Antibody edits against a Xanthomonadales transcriptional regulator

The binder, an antibody Fv, covered a mostly helical surface on a transcriptional regulator from Xanthomonadales, where small and hydrophobic side chains lie among arginines. Every structure and outcome described here was computed, and none was measured.

Target sequence: MTNKDSLKKAISLAGGQRRLAAALGIKQPSISEWLKRGQVPVERVARVTQITGMTREELRPDIFGLGEPMDRKRGKAA

Starting antibody: VH: EVQLVESGGGLVQPGGSLRLSCEASEITFNVLWDNWVRQAPGKGLEWVSIIYDEENIKYADSVKGRFTISRDNSKNTMYLQMNSLRAEDTAVYYCARARGGVPFAFWGQGTLVTVSS VL: QSVLTQPPSVSAAPGQKVTISCSGSSSNIGDDGVSWYQQLPGTAPKLLIYDNSKRASGIPDRFSGSKSGTSATLGITGLQTGDEADYYCGTFDGSSSTEVFGGGTKLTVL

The two are predicted to dock like this:
């Protein structure tokens, strides 16, 4: 699943961009900017996982996905 | 299948308080959004409140300042603390849980609140 | 007054078709998906349709939904006496950032 596909899934699970923005406590144009970049910003991943039930590995596989030793300690701000 | 069960309804005098509970039969991992919706006798549905999380809560204007929604995820239970109750708050109160982009995908059977002298 | 406008009542005979309208604005139906709910007498509401036209699990295909501009329509074909209920539309309203319902439509099956 690409980062853009994961963002689209998150939007769908939230019921649309406006509902996702409301659930995050942010304005809808921020979600439009995420779509232009094709990803959920890394600083928003934790909140989006709580809202959607998606894993951080699903949302940003480029950061939290495959096989990096640092990823196991991600909660400590490497 | 999620089952939602409301409790805590009853008869209360104007100015009084009640606390409603909504217990879910299981955790829904794709959704943490819970709503209260009420229906006055013979009337339509009125959205009351939603909790996205403990720091992101919305209320209908008619209840702001008097009602407080909260949730204990460890018990899979949502609450509605209702203070300064008025006759117009008389209604069946439903809890409703979101799923798949729909805020009211699952509904409880409701609990009646009657505000009367 | 409801943000979304529905007719107060509609009626038709068993086996016939009925439609129920829901009128809103660009701040809600125009930009957001519409859901429809059935409330049988004495029961809680039940989801019928979401995202304008998608049927909830277990809902027969004689229930359908559509949206055009700022209006939505619930269609029910092959009417049965058990369809006699109140029907509500609902959607997200962007101007208030809240969920809103229509005023409801009572369907009578004669």
């Amino acid at each position: 699943m690409t980062n853009k596909d994961s963002l689209k899934k998150a939007i769908s699970l939230a019921g649309g961009q406006r509902r996702l923005a409301a659930a995050l406590g942010i304005k809808q144009p921020s979600i439009s900017e995420w779509l232009k970049r094709g990803q959920v910003p890394v600083e928003r991943v934790a909140r989006v996982t709580q809202i959607t039930g998606m894993t951080r590995e699903e949302l940003r596989p480029d950061i939290f996905g495959l096989g990096e030793p640092m990823d196991r300690k991600r909660g400590k701000a490497a | 299948e999620v089952q939602l069960v409301e409790s805590g309804g009853g008869l209360v005098q104007p100015g009084g308080s009640l606390r409603l509970s909504c217990e879910a039969s299981e955790i829904t991992f794709n959704v943490l959004w819970d709503n209260w919706v009420r229906q006055a006798p013979g009337k339509g549905l009125e959205w009351v409140s939603i909790i996205y999380d403990e720091e992101n809560i919305k209320y209908a204007d008619s209840v702001k300042g008097r009602f407080t929604i909260s949730r204990d995820n460890s018990k899979n239970t949502m609450y509605l603390q209702m203070n300064s109750l008025r006759a117009e708050d008389t209604a069946v109160y439903y809890c409703a849980r979101a799923r798949g982009g729909v805020p009211f995908a699952f509904w409880g059977q409701g609990t009646l609140v009657t505000v009367s002298s | 007054q409801s943000v979304l406008t529905q007719p107060p009542s509609v009626s038709a005979a068993p086996g016939q078709k009925v439609t129920i309208s829901c009128s809103g604005s660009s701040s809600n139906i125009g930009d957001d998906g519409v859901s429809w709910y059935q409330q049988l007498p004495g029961t809680a509401p039940k989801l019928l349709i979401y995202d304008n036209s998608k049927r909830a699990s277990g809902i027969p295909d004689r229930f359908s939904g559509s949206k055009s501009g700022t209006s939505a329509t619930l269609g029910i074909t092959g009417l049965q006496t058990g369809d006699e209920a109140d029907y509500y539309c609902g959607t997200f309203d962007g101007s208030s950032s809240t969920e809103v319902f229509g005023g409801g439509t009572k369907l009578t099956v004669l």

Positions are numbered sequentially along each chain, without an antibody numbering scheme. Antibody residues are labelled heavy-chain or light-chain, and all others belong to the target. Each mutant was compared with the best design up to that point, called the parent sequence.

The first edit was K to Y at heavy-chain position 58, where lysine had no steady target contact. The mutant ranked higher and became the parent sequence. Tyrosine lay against A22 and hydrogen-bonded to its backbone, while heavy-chain N56 traded its bond with A22 for one with G25. The ring probably helped by covering a small residue while also offering a hydroxyl.

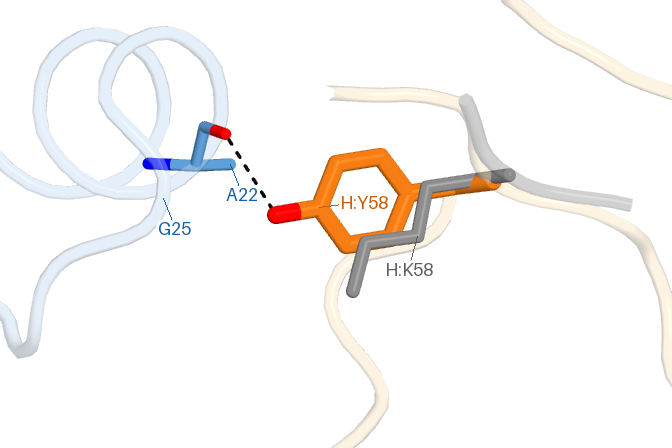
K to Y at heavy-chain position 58 near A22 and G25, with the old side chain gray, the new one orange and target residues blue. Throughout, dashed lines are the polar contacts of just the one model drawn; the text follows the consensus of the predictions, so the two can differ.

The next mutant combined W to F at heavy-chain position 33 with N to I at heavy-chain position 56. Tryptophan had touched A14 and I51, and asparagine had hydrogen-bonded to the backbone of A23 and G25. It scored below the parent sequence. Phenylalanine kept only I51, and isoleucine rested on A23, L24 and G25. Losing the hydrogen bonds was a plausible cost, though the edits were not separated.

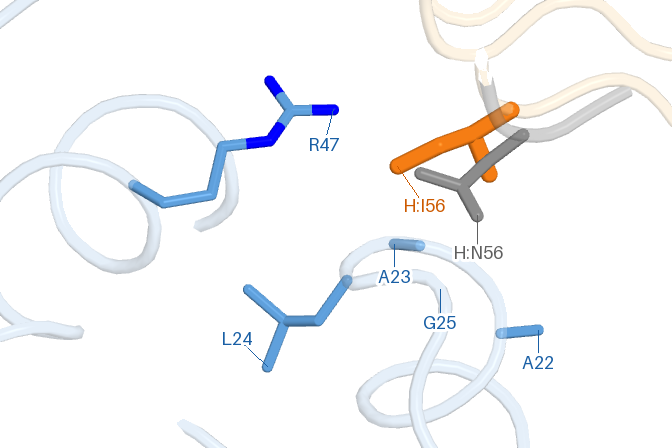
N to I at heavy-chain position 56 near A23, L24 and G25, with the old binder laid onto the new pose.

N to F at heavy-chain position 56 replaced the same backbone-bonding asparagine on its own. The modelled interaction got far weaker, and the antibody could not be placed reliably. A bulky ring with no hydrogen-bonding group probably fitted poorly so close to the target backbone.

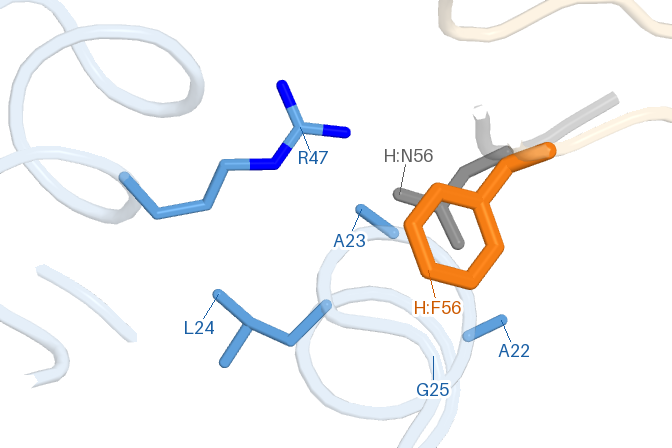
N to F at heavy-chain position 56, shown with A23, G25 and R47.

D to E at heavy-chain position 53 lengthened an acid that formed a salt bridge with R47. This mutant ranked lower. Glutamate only grazed R47, Q50 and I51, and heavy-chain N56 lost its bond to G25. The charge was unchanged, so the extra length was the likely problem.

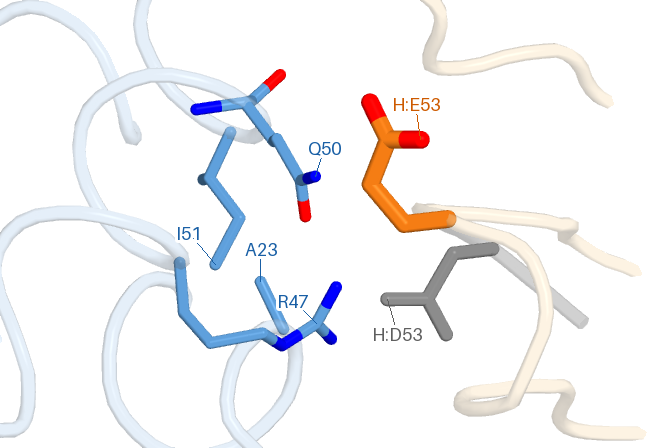
D to E at heavy-chain position 53, shown with R47, Q50 and I51.

A to N at heavy-chain position 98 came with G to N at heavy-chain position 100. Alanine had no steady contact, and glycine brushed S12 and L13. The pair was superior by the score and was carried forward. Heavy-chain N100 and V31 both settled against L13, while heavy-chain N98 stayed off the target. Better coverage of the leucine may explain the gain, but an indirect effect of the other edit remained possible.

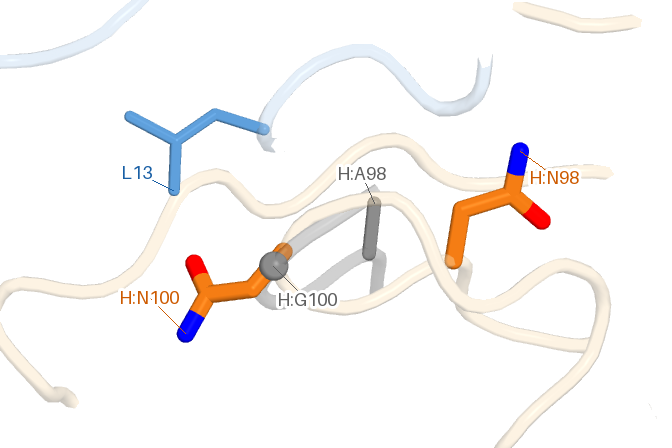
G to N at heavy-chain position 100 and A to N at heavy-chain position 98, shown with L13.

D to T at heavy-chain position 53 removed the acid paired with R47. The mutant scored level with the parent sequence and was not kept. Threonine only skimmed Q50 and I51, and light-chain D32 gained a salt bridge with R18. The bridge to R47 thus seemed dispensable when the replacement was compact.

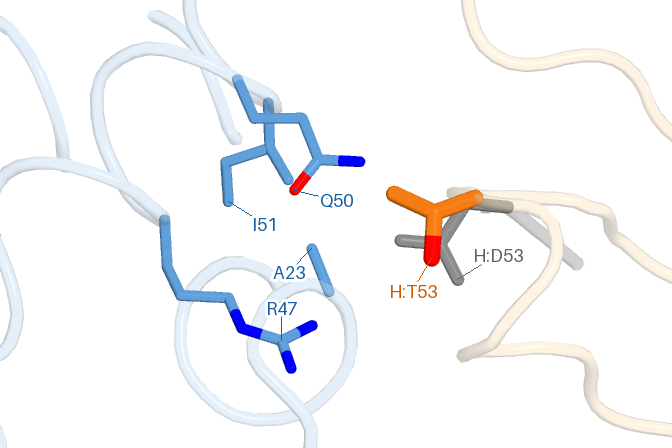
D to T at heavy-chain position 53, shown with R47, Q50 and I51.

W to F at heavy-chain position 33 was then paired with E to D at light-chain position 99. Tryptophan had touched A14, A23 and I51, and glutamate had formed a salt bridge with R19. The modelled interaction got stronger, and both edits entered the parent sequence. Phenylalanine contacted A14, R19 and I51, aspartate kept the bridge, and heavy-chain Y52 now touched and hydrogen-bonded to R19. The two smaller side chains may have let that arginine settle among the aromatic rings, though neither edit could be credited alone.

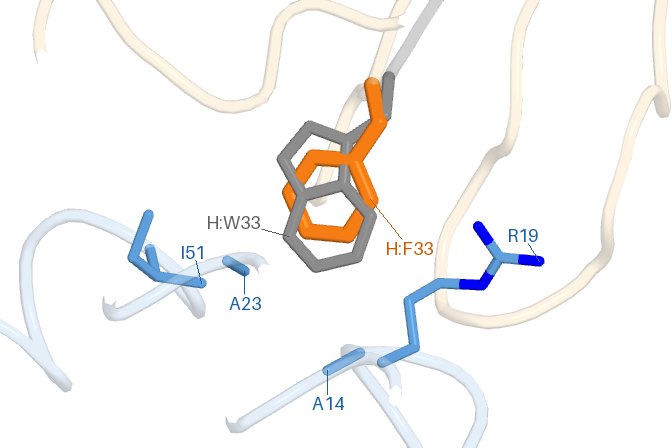
W to F at heavy-chain position 33, shown with A14, R19, A23 and I51.

Another mutant carried D to Y at heavy-chain position 53 and G to Y at heavy-chain position 101. Aspartate had paired with R47, and glycine had made a backbone-to-backbone hydrogen bond with L13. It ranked far lower. Heavy-chain Y53 lay against Q50, while heavy-chain Y101 only grazed S12, L13 and G15. The backbone bond and the contact between heavy-chain V31 and L13 disappeared, suggesting that added bulk had disturbed the loops' close approach.

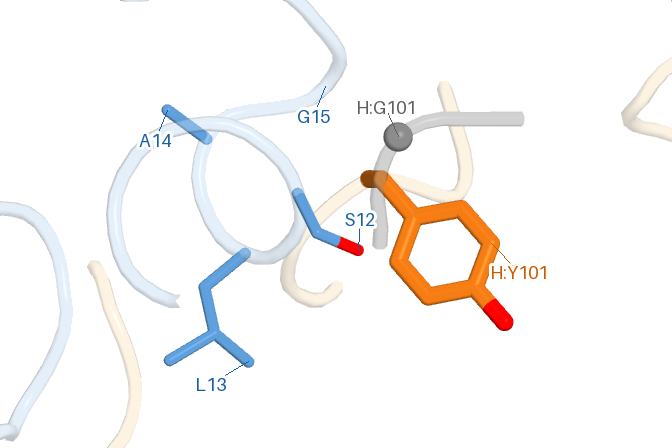
G to Y at heavy-chain position 101, shown with S12, L13, A14 and G15.

N to G at heavy-chain position 30 accompanied N to S at heavy-chain position 56. The former asparagine had no steady contact, and the latter bonded to the backbone of A23 and G25. This mutant scored above the parent sequence and replaced it. Glycine stayed off the target, while serine kept the A23 bond and added one to R47. Heavy-chain E55 also formed a salt bridge with R47, and heavy-chain D53 reached I51. A smaller polar residue may have let the loop draw closer, although the glycine could have contributed too.

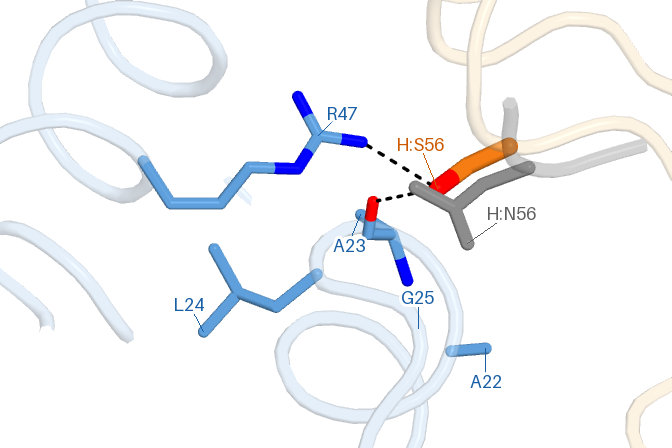
N to S at heavy-chain position 56, shown with A23, G25 and R47.

D to G at light-chain position 32 and D to E at light-chain position 99 altered the salt-bridge partners of R18 and R19, respectively. The ranking was essentially unchanged, and the parent sequence stayed. Glycine only brushed R18, glutamate kept the R19 bridge, and heavy-chain F33 and Y52 lost R19. The light-chain F92 backbone gained a hydrogen bond to R18, but the contacts did not fully explain why the losses cost so little.

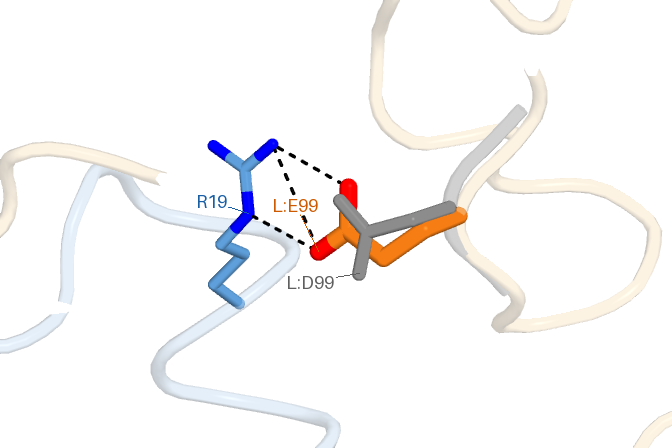
D to E at light-chain position 99, shown with R19.

I to N at heavy-chain position 50 was combined with Y to E at heavy-chain position 52. Isoleucine had grazed R19, while tyrosine had hydrogen-bonded to it and covered R19, A22 and A23. The result was far inferior by the score, and no dependable binding arrangement emerged. An acid probably could not replace the ring's broad surface, though either edit may have done the damage.

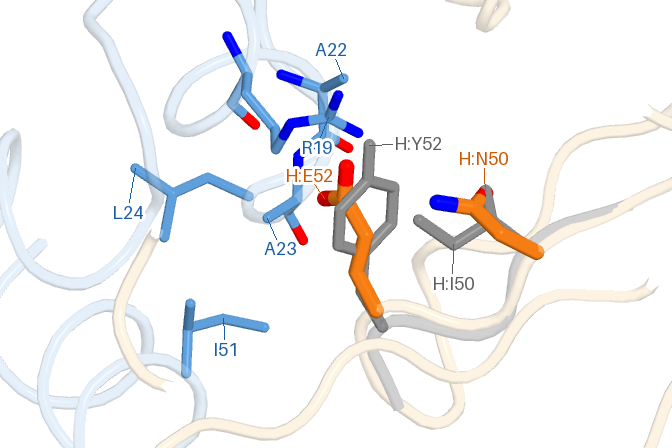
Y to E at heavy-chain position 52 and I to N at heavy-chain position 50 near R19, A22 and A23, with the mutant laid onto the earlier design's pose.

D to R at heavy-chain position 53 came with Y to A at heavy-chain position 58. Aspartate had engaged R47 and I51, and tyrosine had covered and bonded to A22. The modelled interaction became much weaker. Arginine lay against Q50 and I51, alanine made no steady contact, and heavy-chain F33 and Y52 lost R19. A long positive side chain near R47 and the uncovering of A22 were both plausible causes.

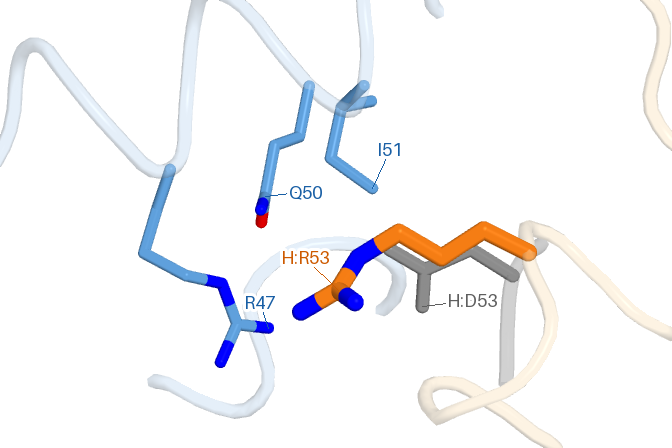
D to R at heavy-chain position 53, shown with R47, Q50 and I51.

I to R at heavy-chain position 50 and G to Y at heavy-chain position 101 replaced a faint contact with R19 and the glycine bonded to L13. The mutant scored far below the parent sequence, and its placement on the target was uncertain. Charge repulsion near R19, crowding near L13, or both may have been responsible.

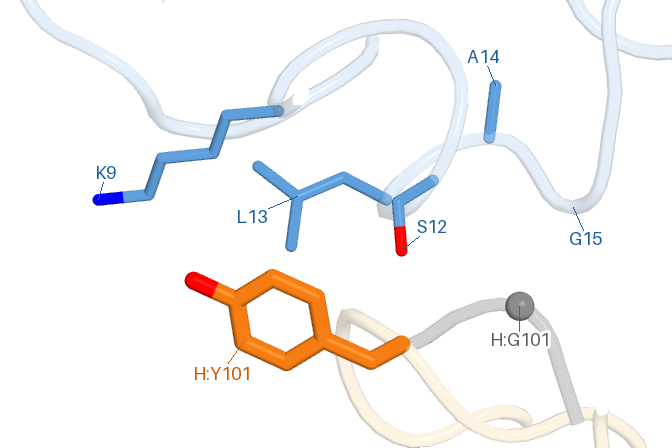
G to Y at heavy-chain position 101, shown with S12, L13, A14 and G15.

F to Y at heavy-chain position 33 was tried with G to S at light-chain position 94. Phenylalanine had touched A14, R19 and I51, and glycine had skimmed R18. The mutant ranked about the same and was not adopted. Tyrosine kept A14 and hydrogen-bonded to the I51 backbone, and serine rested against R18. Lost contacts elsewhere, including that of heavy-chain Y52 with A22, may have offset these gains.

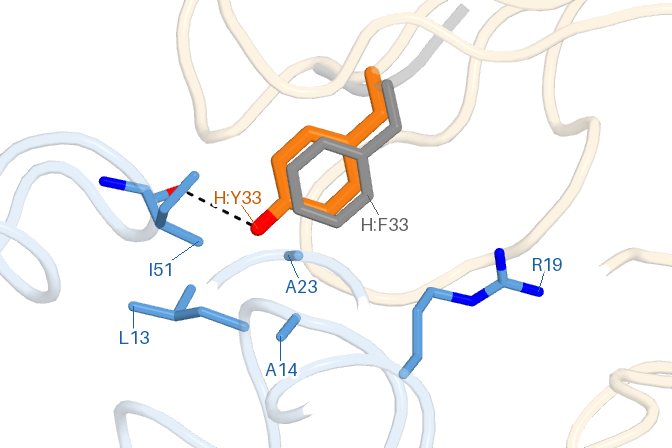
F to Y at heavy-chain position 33, shown with A14, R19 and I51.

F to V at heavy-chain position 33 removed the ring touching A14, R19 and I51. This mutant ranked far lower. Valine made no steady contact, heavy-chain Y52 lost R19, and heavy-chain D53 lost I51. Valine was probably too short to span the patch or support its neighbours.

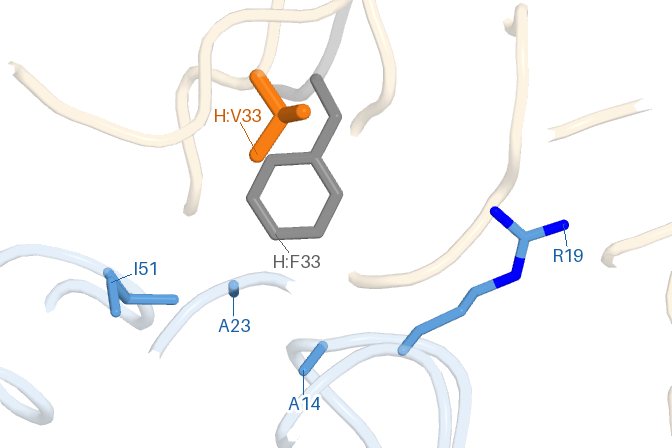
F to V at heavy-chain position 33, shown with A14, R19 and I51.

The best design overall carried heavy-chain G30, F33, S56, Y58, N98 and N100, plus light-chain D99. It ranked far higher than the starting antibody, and its interface was predicted with confidence.

Final antibody: VH: EVQLVESGGGLVQPGGSLRLSCEASEITFGVLFDNWVRQAPGKGLEWVSIIYDEESIYYADSVKGRFTISRDNSKNTMYLQMNSLRAEDTAVYYCARNRNGVPFAFWGQGTLVTVSS VL: QSVLTQPPSVSAAPGQKVTISCSGSSSNIGDDGVSWYQQLPGTAPKLLIYDNSKRASGIPDRFSGSKSGTSATLGITGLQTGDEADYYCGTFDGSSSTDVFGGGTKLTVL

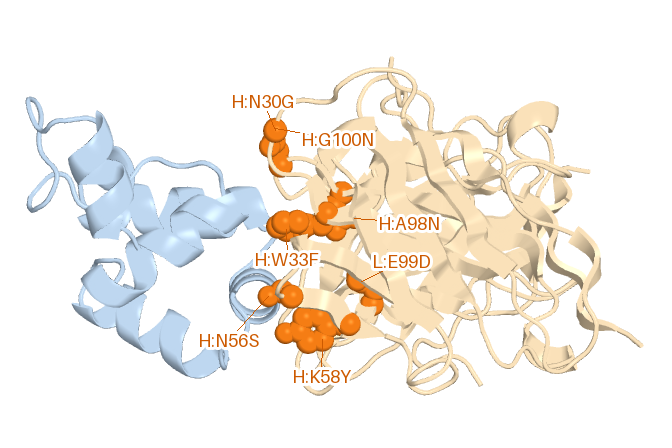
The whole final complex, with the target pale blue, the binder pale orange and side chains that differ from the start as orange spheres.

For this target, the predictions favored aromatic rings at heavy-chain positions 33, 52 and 58, covering A14, R19, A22, A23 and I51. They favored a small polar residue at heavy-chain position 56 for the A23 backbone, and a compact one at heavy-chain position 53. Near L13, the preferred designs had valine, asparagine and glycine at heavy-chain positions 31, 100 and 101. Acids faced the arginines, with light-chain D31 and D32 at R18, light-chain D99 at R19, and heavy-chain D53 and E55 at R47, though some individual salt bridges appeared expendable.

The predictions argued against removing the ring at heavy-chain position 33, placing a large hydrophobic residue at heavy-chain position 56, or lengthening heavy-chain position 53. On evidence from paired edits only, they also disfavored losing the tyrosines at heavy-chain positions 52 and 58, adding bulk at heavy-chain position 101, and setting arginine opposite the target's own arginines.